# Designing an antibody Fv against NIF3

The target was NGG1p interacting factor NIF3 from Candidatus Gottesmanbacteria.

Target sequence: MYKFFVFCPRDEKIVEQIIHTASQAGAGTVGKYTHCAFITEGHGTWYPLPGAEPTIGKVRELSKEEEVRIEMECPKEKMQKVFEAVRKVHPYDKISIDAFSIERFE

Starting Fv, numbered sequentially along each chain: VH: EVQLVQSGAEVKKPGESLRISCKGSGYDFTSFYMEWVRQMPGKGLEWMGDIMTRNSYPNYSPSFQGHVTISADKSISTAYLQWSSLKASDTAMYYCAREDYEEGNALDYWGQGTLVTVSS VL: DIVMTQTPLSLPVTPGEPASISCKSSQSLFSFIYNDNLLTWYLQKPGQSPQLLIYWASERFSGVPDRFSGSGSGTDFTLKISRVEAEDVGVYYCQNIRGIIYTFGQGTKLEIK

A model of the two together, with the target as the first chain:
Amino acid sequence: MYKFFVFCPRDEKIVEQIIHTASQAGAGTVGKYTHCAFITEGHGTWYPLPGAEPTIGKVRELSKEEEVRIEMECPKEKMQKVFEAVRKVHPYDKISIDAFSIERFE
Amino acid sequence: EVQLVQSGAEVKKPGESLRISCKGSGYDFTSFYMEWVRQMPGKGLEWMGDIMTRNSYPNYSPSFQGHVTISADKSISTAYLQWSSLKASDTAMYYCAREDYEEGNALDYWGQGTLVTVSS
Amino acid sequence: DIVMTQTPLSLPVTPGEPASISCKSSQSLFSFIYNDNLLTWYLQKPGQSPQLLIYWASERFSGVPDRFSGSGSGTDFTLKISRVEAEDVGVYYCQNIRGIIYTFGQGTKLEIK
């Protein structure tokens, strides 16, 4: 099992779209429940360097934006399909998803 | 000043194709959804669907899924509503409206409408 | 889909008197993301495009007179006009904007009697 996070703008339609498409690709199933996710609100920061093409913010200025972090899990073999599904609906031109292996205790 | 300008009225026959447009100006086009709303003669408003203009990902009302195509060309700040085969029941006024996807606002600015008449 | 039900569908009003329109949703419109209810009110005057009046159930859009007010939460919402003016004639719509699929109420035609 992988645990992964998706960061996105603080917008309900975007959050629901990401959870839904990730769930259809195989994420977010825990027992007999689907669309399982944990949502955290926070702020992202970045400083675009010369040559960057920021979607949000300006080169050589610190940016701070309200964001949502969506936490979900999926089987390891589904992770590539989940990433491709999320990328398709995500508002940013380029995204990456970091995943880490977990052990489930019951 | 924010403006949404729609293409002109259309008179078509059943089975013909049609694409109508909505051009946004006075704001960052890619920071807003573009929404499409139908109003049949003498009837209420019906949400047809929307598009995230930054990535061109559309959503459709189940009632319109498969009947229309929503698209956008962000290089010219324009959204489109398209039929491959019009029906007489498509006779209606069609509005575009924008929604800020970062602040969760409603449909704050609307186009003037495009009247589509489909008759034999 | 969330069904939006407006009452009344027709509302004849004497100028200067109050008006009230009910909008009920088949599911809660509360959003934990915004910590508010995603219910919107529009007015469509005769021959015009719709215009935004109220968003998040109770927030007046810029330029909307304070005689318009929205209230309610969950599934039950109300639009009130404290004193109806001739320019308020038209059709009032509530709209669910919670989630991916939006839905309008049937509309309430406000007219001067």
């Amino acid at each position: 099992m992988y645990k992964f996070f998706v960061f996105c703008p603080r917008d309900e339609k975007i959050v629901e779209q990401i959870i839904h498409t990730a769930s259809q690709a195989g994420a977010g199933t825990v027992g007999k429940y689907t669309h399982c996710a944990f949502i955290t609100e926070g702020h992202g920061t970045w400083y675009p360097l010369p040559g960057a093409e920021p979607t949000i913010g300006k080169v050589r200025e610190l940016s701070k934006e309200e964001e949502v972090r969506i936490e979900m899990e999926c089987p390891k073999e589904k992770m590539q399909k989940v990433f491709e599904a999320v990328r398709k609906v995500h508002p940013y031109d380029k995204i990456s998803i970091d995943a880490f292996s977990i052990e489930r205790f019951e | 000043e924010v403006q949404l300008v729609q293409s002109g009225a259309e008179v078509k026959k059943p089975g013909e194709s049609l694409r109508i447009s909505c051009k946004g100006s006075g704001y960052d086009f890619t920071s807003f959804y573009m929404e499409w709303v139908r109003q049949m003669p003498g009837k209420g408003l019906e949400w047809m669907g929307d598009i995230m203009t930054r990535n061109s990902y559309p959503n459709y009302s189940p009632s319109f899924q498969g009947h229309v195509t929503i698209s956008a060309d962000k290089s010219i700040s324009t959204a489109y509503l398209q039929w491959s085969s019009l029906k007489a029941s498509d006779t209606a006024m069609y509005y575009c409206a924008r929604e800020d996807y970062e602040e969760g606002n409603a449909l704050d600015y609307w186009g003037q409408g495009t009247l589509v008449t489909v008759s034999s | 889909d969330i069904v939006m039900t407006q009452t009344p569908l027709s509302l004849p009003v004497t100028p200067g008197e109050p008006a009230s329109i009910s909008c009920k949703s088949s599911q809660s419109l509360f959003s934990f993301i915004y910590n508010d209810n995603l219910l919107t009110w529009y007015l469509q005057k005769p021959g015009q495009s719709p215009q935004l009046l109220i968003y998040w159930a109770s927030e007046r859009f810029s330029g909307v007179p304070d005689r318009f007010s929205g209230s309610g939460s969950g599934t039950d919402f109300t639009l009130k006009i404290s004193r109806v003016e001739a320019e308020d004639v038209g059709v009032y719509y509530c709209q669910n904007i919670r989630g991916i699929i939006y839905t309008f109420g049937q509309g309430t035609k406000l007219e001067i009697k």

All structures and binding outcomes reported here were computed, not measured.

## The light chain at target Glu12

The first candidate carried light-chain Leu38Trp, replacing a leucine that rested against target Glu12. It scored far below the starting design, which remained the parent, the best design so far. No reliable complex was predicted, possibly because the bulky indole did not fit the space that leucine had filled.

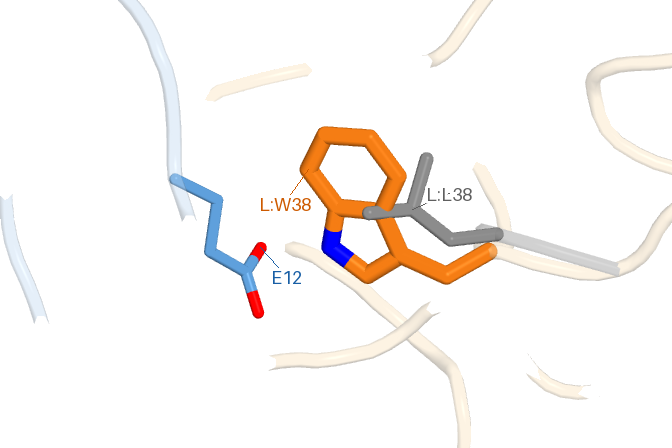
Light-chain Leu38Trp is overlaid on the parent's pose near target Glu12, with the old side chain gray, the new one orange and the target blue. Here and below, any dashes link polar atoms that lie close in one sampled model; the discussion ignores those that don't recur across predictions.

Light-chain Tyr34Asp removed a tyrosine that lay against target Asp11 and Glu12, hydrogen bonding to Asp11 and the Glu12 backbone. Predicted affinity was higher, and this candidate became the parent. Local chemistry did not explain the gain, since the aspartate sat near both target acids. A shift elsewhere may have compensated: heavy-chain Tyr33 moved its hydrogen bond from target Asp11 to Gln17, while heavy-chain Arg54 left target Thr55 for Asp93 and the Pro91 backbone.

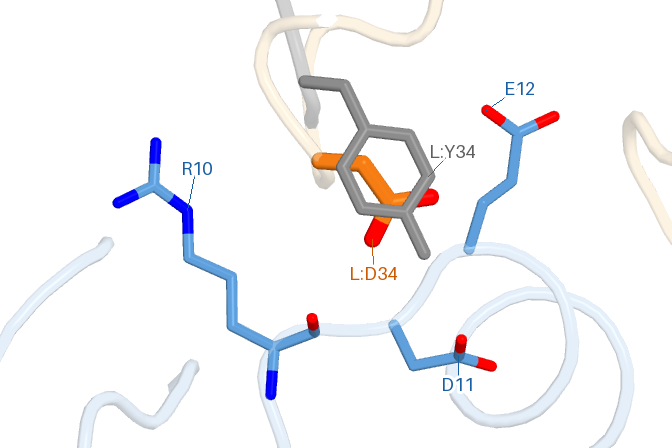
Light-chain Tyr34Asp is shown with target Arg10, Asp11 and Glu12.

## The heavy-chain loops and their light-chain neighbours

Heavy-chain Tyr33Asn + Tyr57Glu were combined with light-chain Asn35Gln. In the heavy chain, Tyr33 had contacted target Lys13 and bonded to Gln17, and Tyr57 had covered target Val89; light-chain Asn35 only grazed target Arg10. The candidate scored below the parent and was dropped. The new Asn33 scarcely reached target Lys13, Glu57 lay against target Lys88, and Gln35 stayed marginal. Lost aromatic packing was a plausible cause, although no mutation was isolated.

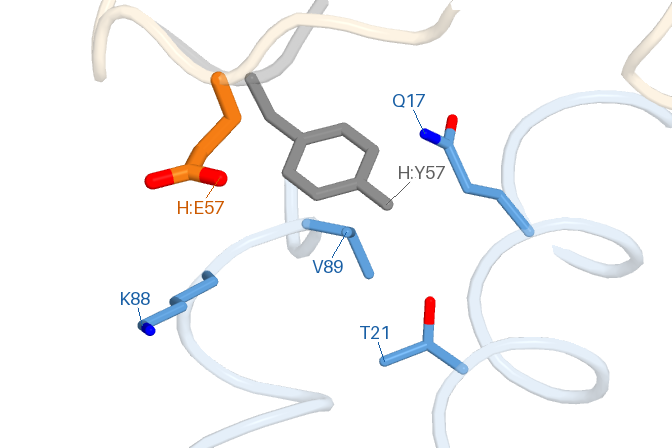
Heavy-chain Tyr57Glu is shown with target Gln17, Thr21, Lys88 and Val89.

The next candidate joined heavy-chain Glu99Tyr + Tyr101Leu to light-chain Ile100Asn. Glu99 had formed a salt bridge with target Lys13, Tyr101 had contacted target Pro9 and Ile14, and Ile100 had leaned on target Glu16 and Gln17. Predicted affinity was far lower, so the parent was kept. The Fv could not be placed with confidence. Removing a charge partner of the lysine may have contributed, as may either packing change.

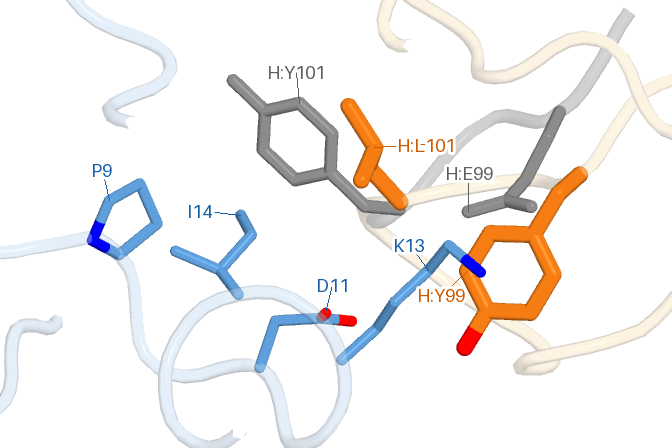
Heavy-chain Glu99Tyr + Tyr101Leu are shown with target Pro9, Asp11, Lys13 and Ile14.

Heavy-chain Arg54Tyr + Tyr57His came with light-chain Ile33Tyr. Arg54 had engaged target Pro91 and Asp93, and Tyr57 target Val89. Ile33 had nestled among target Arg10, Asp11, Glu12 and Ile39, with its backbone bonded to Arg10. This set was expected to reduce affinity greatly and was discarded. No dependable binding mode emerged, so crowding by the new light-chain ring was only one possible explanation.

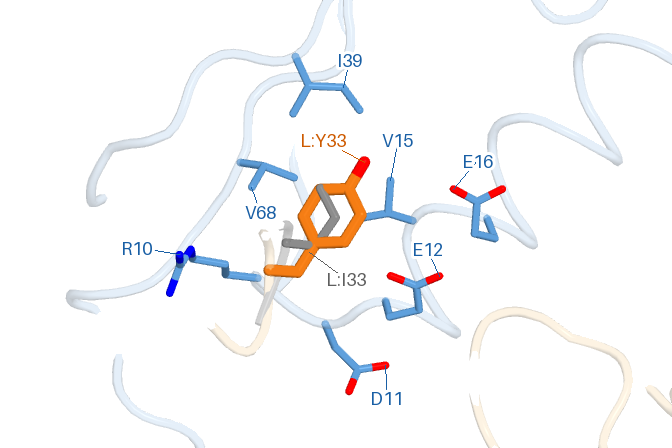
Light-chain Ile33Tyr is shown with target residues including Arg10, Glu12, Val15 and Ile39.

## The target surface from Arg10 to Lys13

Heavy-chain Tyr33Phe was paired with light-chain Ile33Leu + Asp34Tyr, which restored the original light-chain tyrosine. Heavy-chain Tyr33 had touched target Lys13 and bonded to Gln17. Light-chain Ile33 had contacted target Arg10 through Glu12 and Ile39, while light-chain Asp34 faced target Asp11 and Glu12.

The candidate scored above the parent and replaced it. Heavy-chain Phe33 contacted target Lys13 and Ile14. In the light chain, Leu33 kept the backbone bond to target Arg10 and reached Glu41, and Tyr34 again bonded to the target Glu12 backbone, although Arg98 lost its salt bridge to that glutamate. Better packing and relief of local repulsion may have helped, but the tyrosine could not be credited, since aspartate had earlier outscored it.

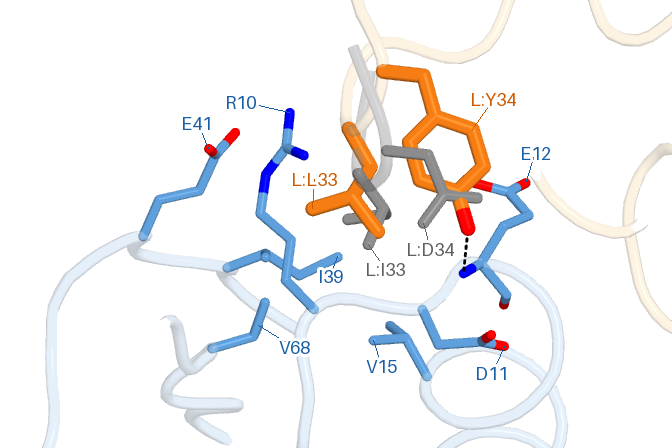
Light-chain Ile33Leu + Asp34Tyr are shown with target residues including Arg10, Asp11, Glu12 and Glu41.

Heavy-chain Glu103Leu + Asn105His were tested with light-chain Asn35Arg. Of the old residues, only Asn105 had a steady contact, a hydrogen bond to target Asp11. Predicted affinity was higher, and all three mutations were carried forward. His105 kept that bond and added packing against target Asp11 and Lys13. Arg35 formed a salt bridge with target Glu41, despite lying near Arg10, while Leu103 made no lasting contact. The added interactions plausibly outweighed losses that included the salt bridge from heavy-chain Glu35 to target Lys13.

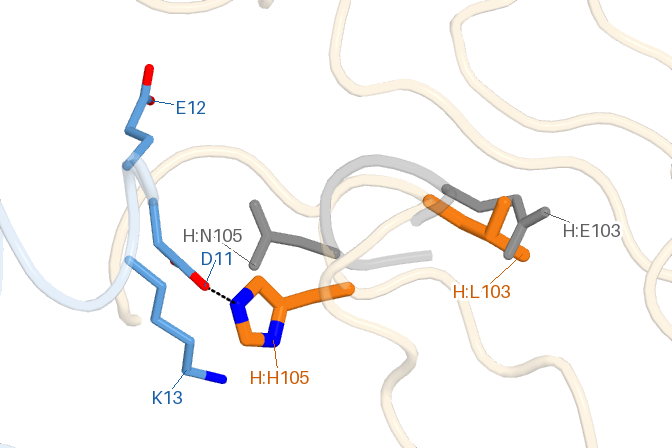
Heavy-chain Glu103Leu + Asn105His are shown with target Asp11, Glu12 and Lys13.

## The centre and rim of the interface

Heavy-chain Asn55Gly accompanied light-chain Leu33His + Ile100Phe. Asn55 had hydrogen bonded to the backbone of target Lys88, Val89 and His90. Leu33 had contacted target Arg10 through Glu12 and Glu41, and Ile100 target Glu16, Gln17 and His20. The combination scored far below the parent and was set aside. Without a credible pose, losing the asparagine's bonds and exchanging aliphatic side chains for rings both remained possible causes.

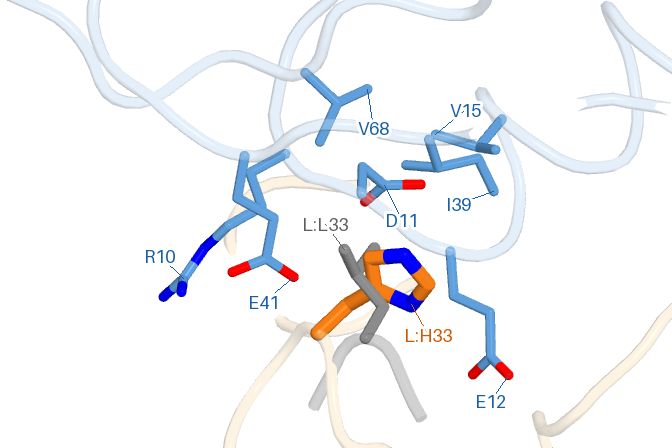
Light-chain Leu33His is shown with target residues including Arg10, Glu12, Val15 and Glu41.

Heavy-chain Tyr101Ser shortened a residue that by then only brushed target Asp11. Predicted affinity was essentially unchanged, and the parent was retained. Serine made the same glancing contact, suggesting that the ring contributed little in this background.

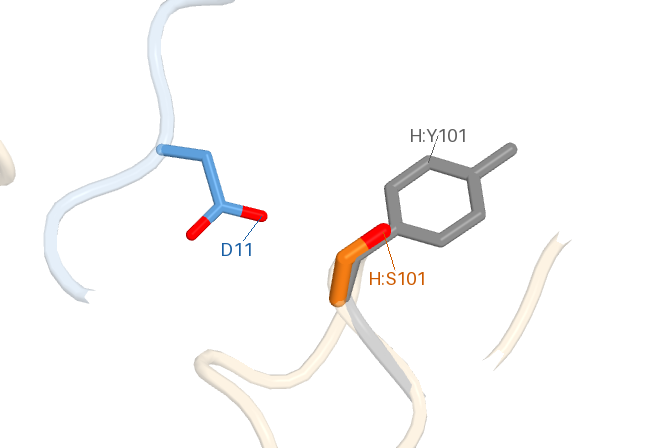
Heavy-chain Tyr101Ser is shown with target Asp11.

Heavy-chain Asp50Trp replaced an acid that formed a salt bridge with target Lys13. The mutation was expected to reduce affinity and was not kept. Tryptophan lay against target Lys13 and Gln17, and heavy-chain His105 lost its bond to target Asp11. Although heavy-chain Glu35 regained its bridge to the lysine, bulk apparently could not substitute for the carboxylate at position 50.

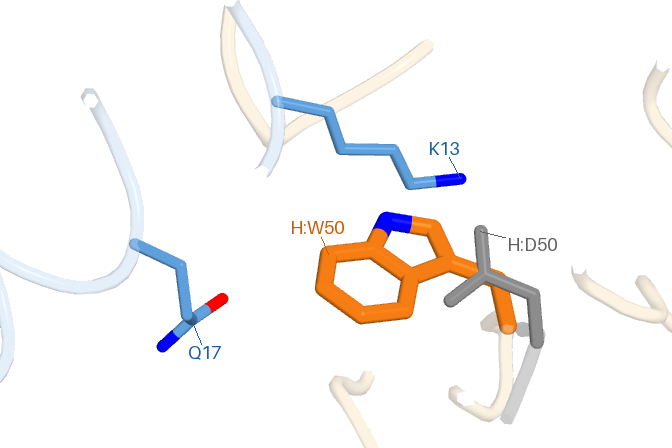
Heavy-chain Asp50Trp is shown with target Lys13 and Gln17.

Heavy-chain Asn59Asp was combined with light-chain Tyr34Arg + Ile100Lys. Asn59 had only skimmed target Lys13 and Gln17, whereas Tyr34 had covered target Asp11 and Glu12, and Ile100 the target helix at Glu16, Gln17 and His20. Predicted affinity was much lower, leaving the parent in place. No trustworthy complex was obtained. Positive charges near target acids might seem complementary, but the cost of stripping water from them may have exceeded any attraction.

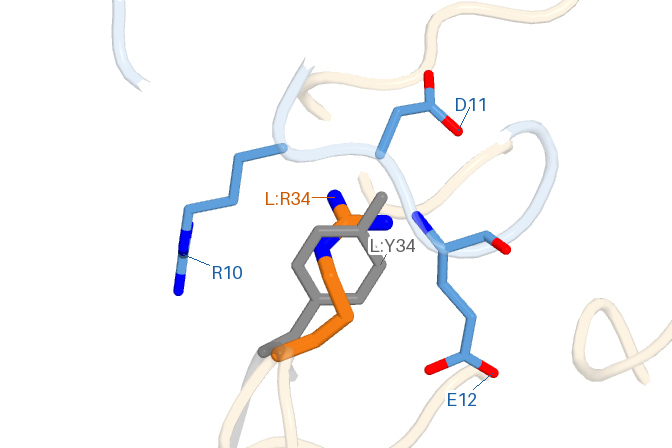
Light-chain Tyr34Arg is overlaid on the parent's pose with target Arg10, Asp11 and Glu12.

Heavy-chain Ser31Asn altered a residue with no persistent target contact. It scored about level with the parent and was not adopted. Asparagine also found no partner, consistent with a position outside the interface.

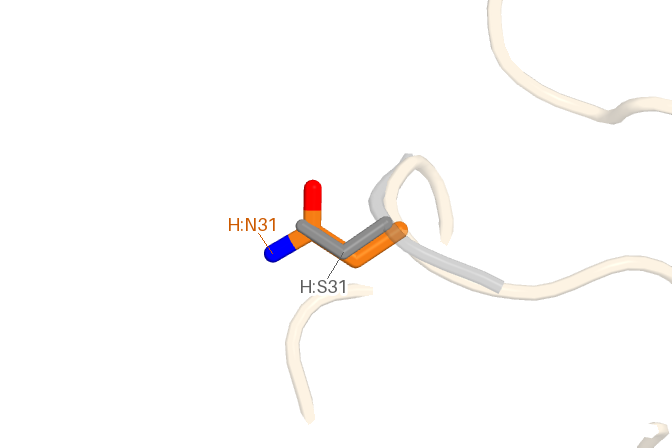
Heavy-chain Ser31Asn is shown with no target residue close enough to draw.

## The loops around target Asp11 and Glu12

Heavy-chain His105Trp was joined to light-chain Leu33Phe + Arg98Gln. His105 had bonded to target Asp11 and touched Lys13, Leu33 had occupied its site by target Arg10 and Glu41, and Arg98 had hardly reached target Glu12. The candidate scored far below the parent and was discarded. Its binding geometry was unresolved, but larger rings at two closely packed positions may have caused crowding.

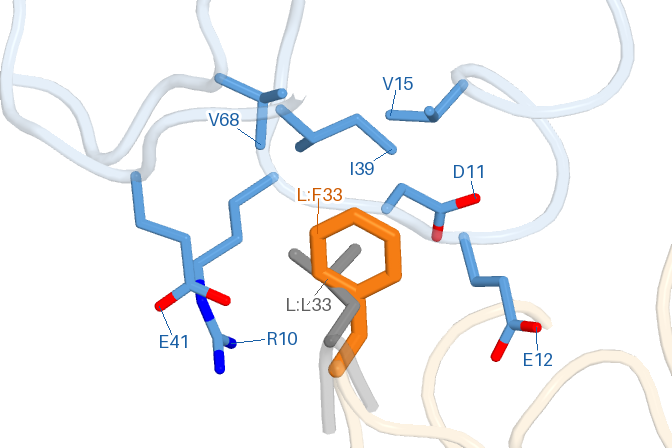
Light-chain Leu33Phe is shown with target residues including Arg10, Asp11, Glu12 and Glu41.

Heavy-chain Asn59Lys came with light-chain Leu33Ile + Tyr34Ile. Asn59 had been marginal to target Lys13 and Gln17, while both light-chain residues had pressed against target Asp11 and Glu12. Predicted affinity was lower, and the parent stood. Lys59 remained peripheral, and Ile33 kept the backbone bond to target Arg10 while reaching Val15 and Ile39. Ile34 made only faint contact and lacked the tyrosine's bond to the target Glu12 backbone. That loss may have mattered here, although the earlier aspartate had gained without the bond.

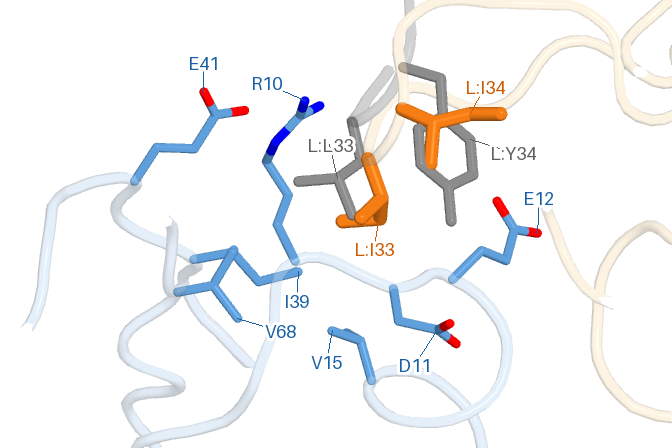
Light-chain Leu33Ile + Tyr34Ile are shown with target residues including Arg10, Glu12, Val15 and Ile39.

Heavy-chain Asp50Tyr + His105Tyr were tested with light-chain Leu33Ser. The old residues had supplied, respectively, a salt bridge to target Lys13, a hydrogen bond to target Asp11, and packing around target Arg10. Together the mutations were expected to reduce affinity sharply, and none was kept. No convincing pose was found. The missing acid probably contributed, given the Asp50Trp result, and serine may have left the leucine's site underfilled.

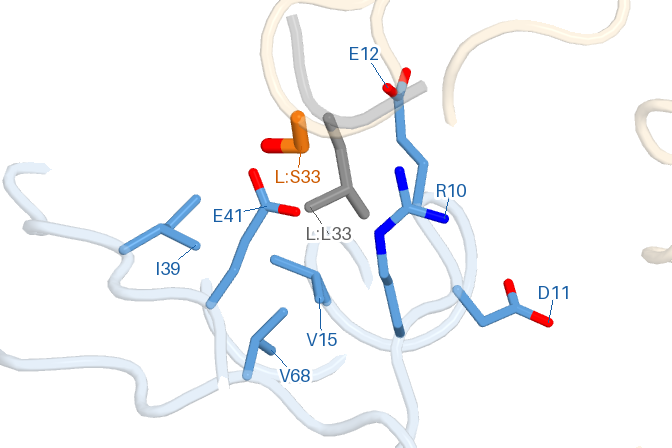
Light-chain Leu33Ser is overlaid on the parent's pose with target residues including Arg10, Glu12 and Glu41.

Heavy-chain His105Phe was paired with light-chain Ser31Thr + Tyr34Phe. His105 had hydrogen bonded to target Asp11, Ser31 to target Glu12, and Tyr34 to that glutamate's backbone. Predicted affinity was far lower, so the parent was retained. The complex was too uncertain to assign contacts. Phenylalanine side chains cannot form such bonds, however, which may have left this acidic patch short of donors.

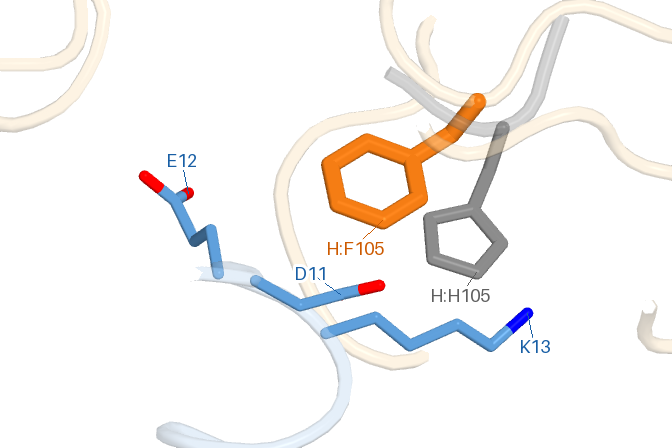
Heavy-chain His105Phe is overlaid on the parent's pose with target Asp11, Glu12 and Lys13.

Light-chain Ser31Arg changed only the serine that hydrogen bonded to target Glu12. It scored far below the parent and was rejected. Arginine formed salt bridges with target Glu12 and Glu16, but light-chain Leu33 lost its packing against target Asp11 and Glu12. The long side chain probably disturbed the fit of its loop, at a cost the new charge pairs did not repay.

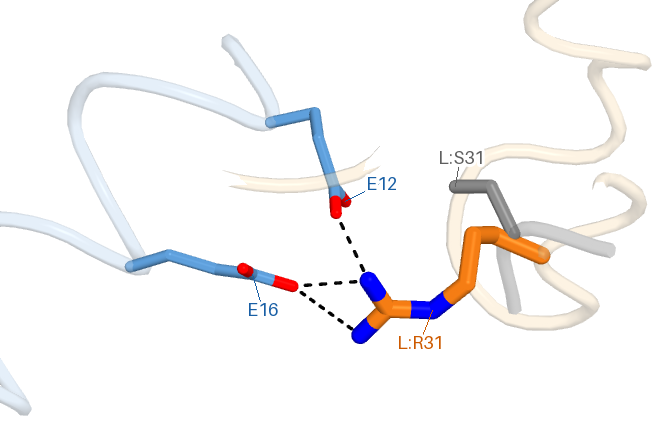
Light-chain Ser31Arg is shown with target Glu12 and Glu16.

## The whole interface

The best design carried heavy-chain Tyr33Phe + Glu103Leu + Asn105His and light-chain Ile33Leu + Asn35Arg. Its predicted affinity was far higher than that of the starting Fv, and its interface was modelled with confidence.

Final sequence: VH: EVQLVQSGAEVKKPGESLRISCKGSGYDFTSFFMEWVRQMPGKGLEWMGDIMTRNSYPNYSPSFQGHVTISADKSISTAYLQWSSLKASDTAMYYCAREDYELGHALDYWGQGTLVTVSS VL: DIVMTQTPLSLPVTPGEPASISCKSSQSLFSFLYRDNLLTWYLQKPGQSPQLLIYWASERFSGVPDRFSGSGSGTDFTLKISRVEAEDVGVYYCQNIRGIIYTFGQGTKLEIK

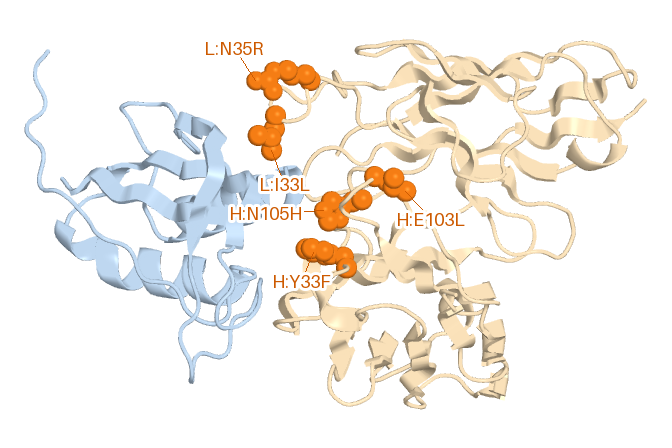
The final complex is shown with the target pale blue, the binder pale orange and side chains that differ from the start as orange spheres.

The predictions favored a binder that surrounded target Lys13 with acids and rings. Heavy-chain Asp50 and Glu99 supplied salt bridges, while heavy-chain Phe33 and His105 and light-chain Tyr102 lay against the lysine. Target Asp11 and Glu12 were met by hydrogen bonds from heavy-chain His105, a small serine at light-chain position 31, and light-chain Tyr34, though aspartate also served at position 34 in an earlier background.

Around this core, the preferred designs had leucine or isoleucine at light-chain position 33 and kept light-chain Ile100 on the target helix. Heavy-chain Asn55 offered its amide to the backbone of target Lys88 to His90, flanked by nonpolar packing from heavy-chain Met52 and Tyr57. Light-chain Arg35 added a charge partner for target Glu41, although its benefit was never isolated. Heavy-chain positions 31 and 101 tolerated the single mutations tried.

The predictions most directly disfavored tryptophan at light-chain position 38 or heavy-chain position 50, and arginine at light-chain position 31. Rings or serine at light-chain position 33, larger aromatics at heavy-chain position 105, and replacements of light-chain Ile100 also fared poorly, but were tested only in combinations. Overall, the models favored preserving the close fit around target Arg10 to Lys13 over adding bulk or charge at its expense.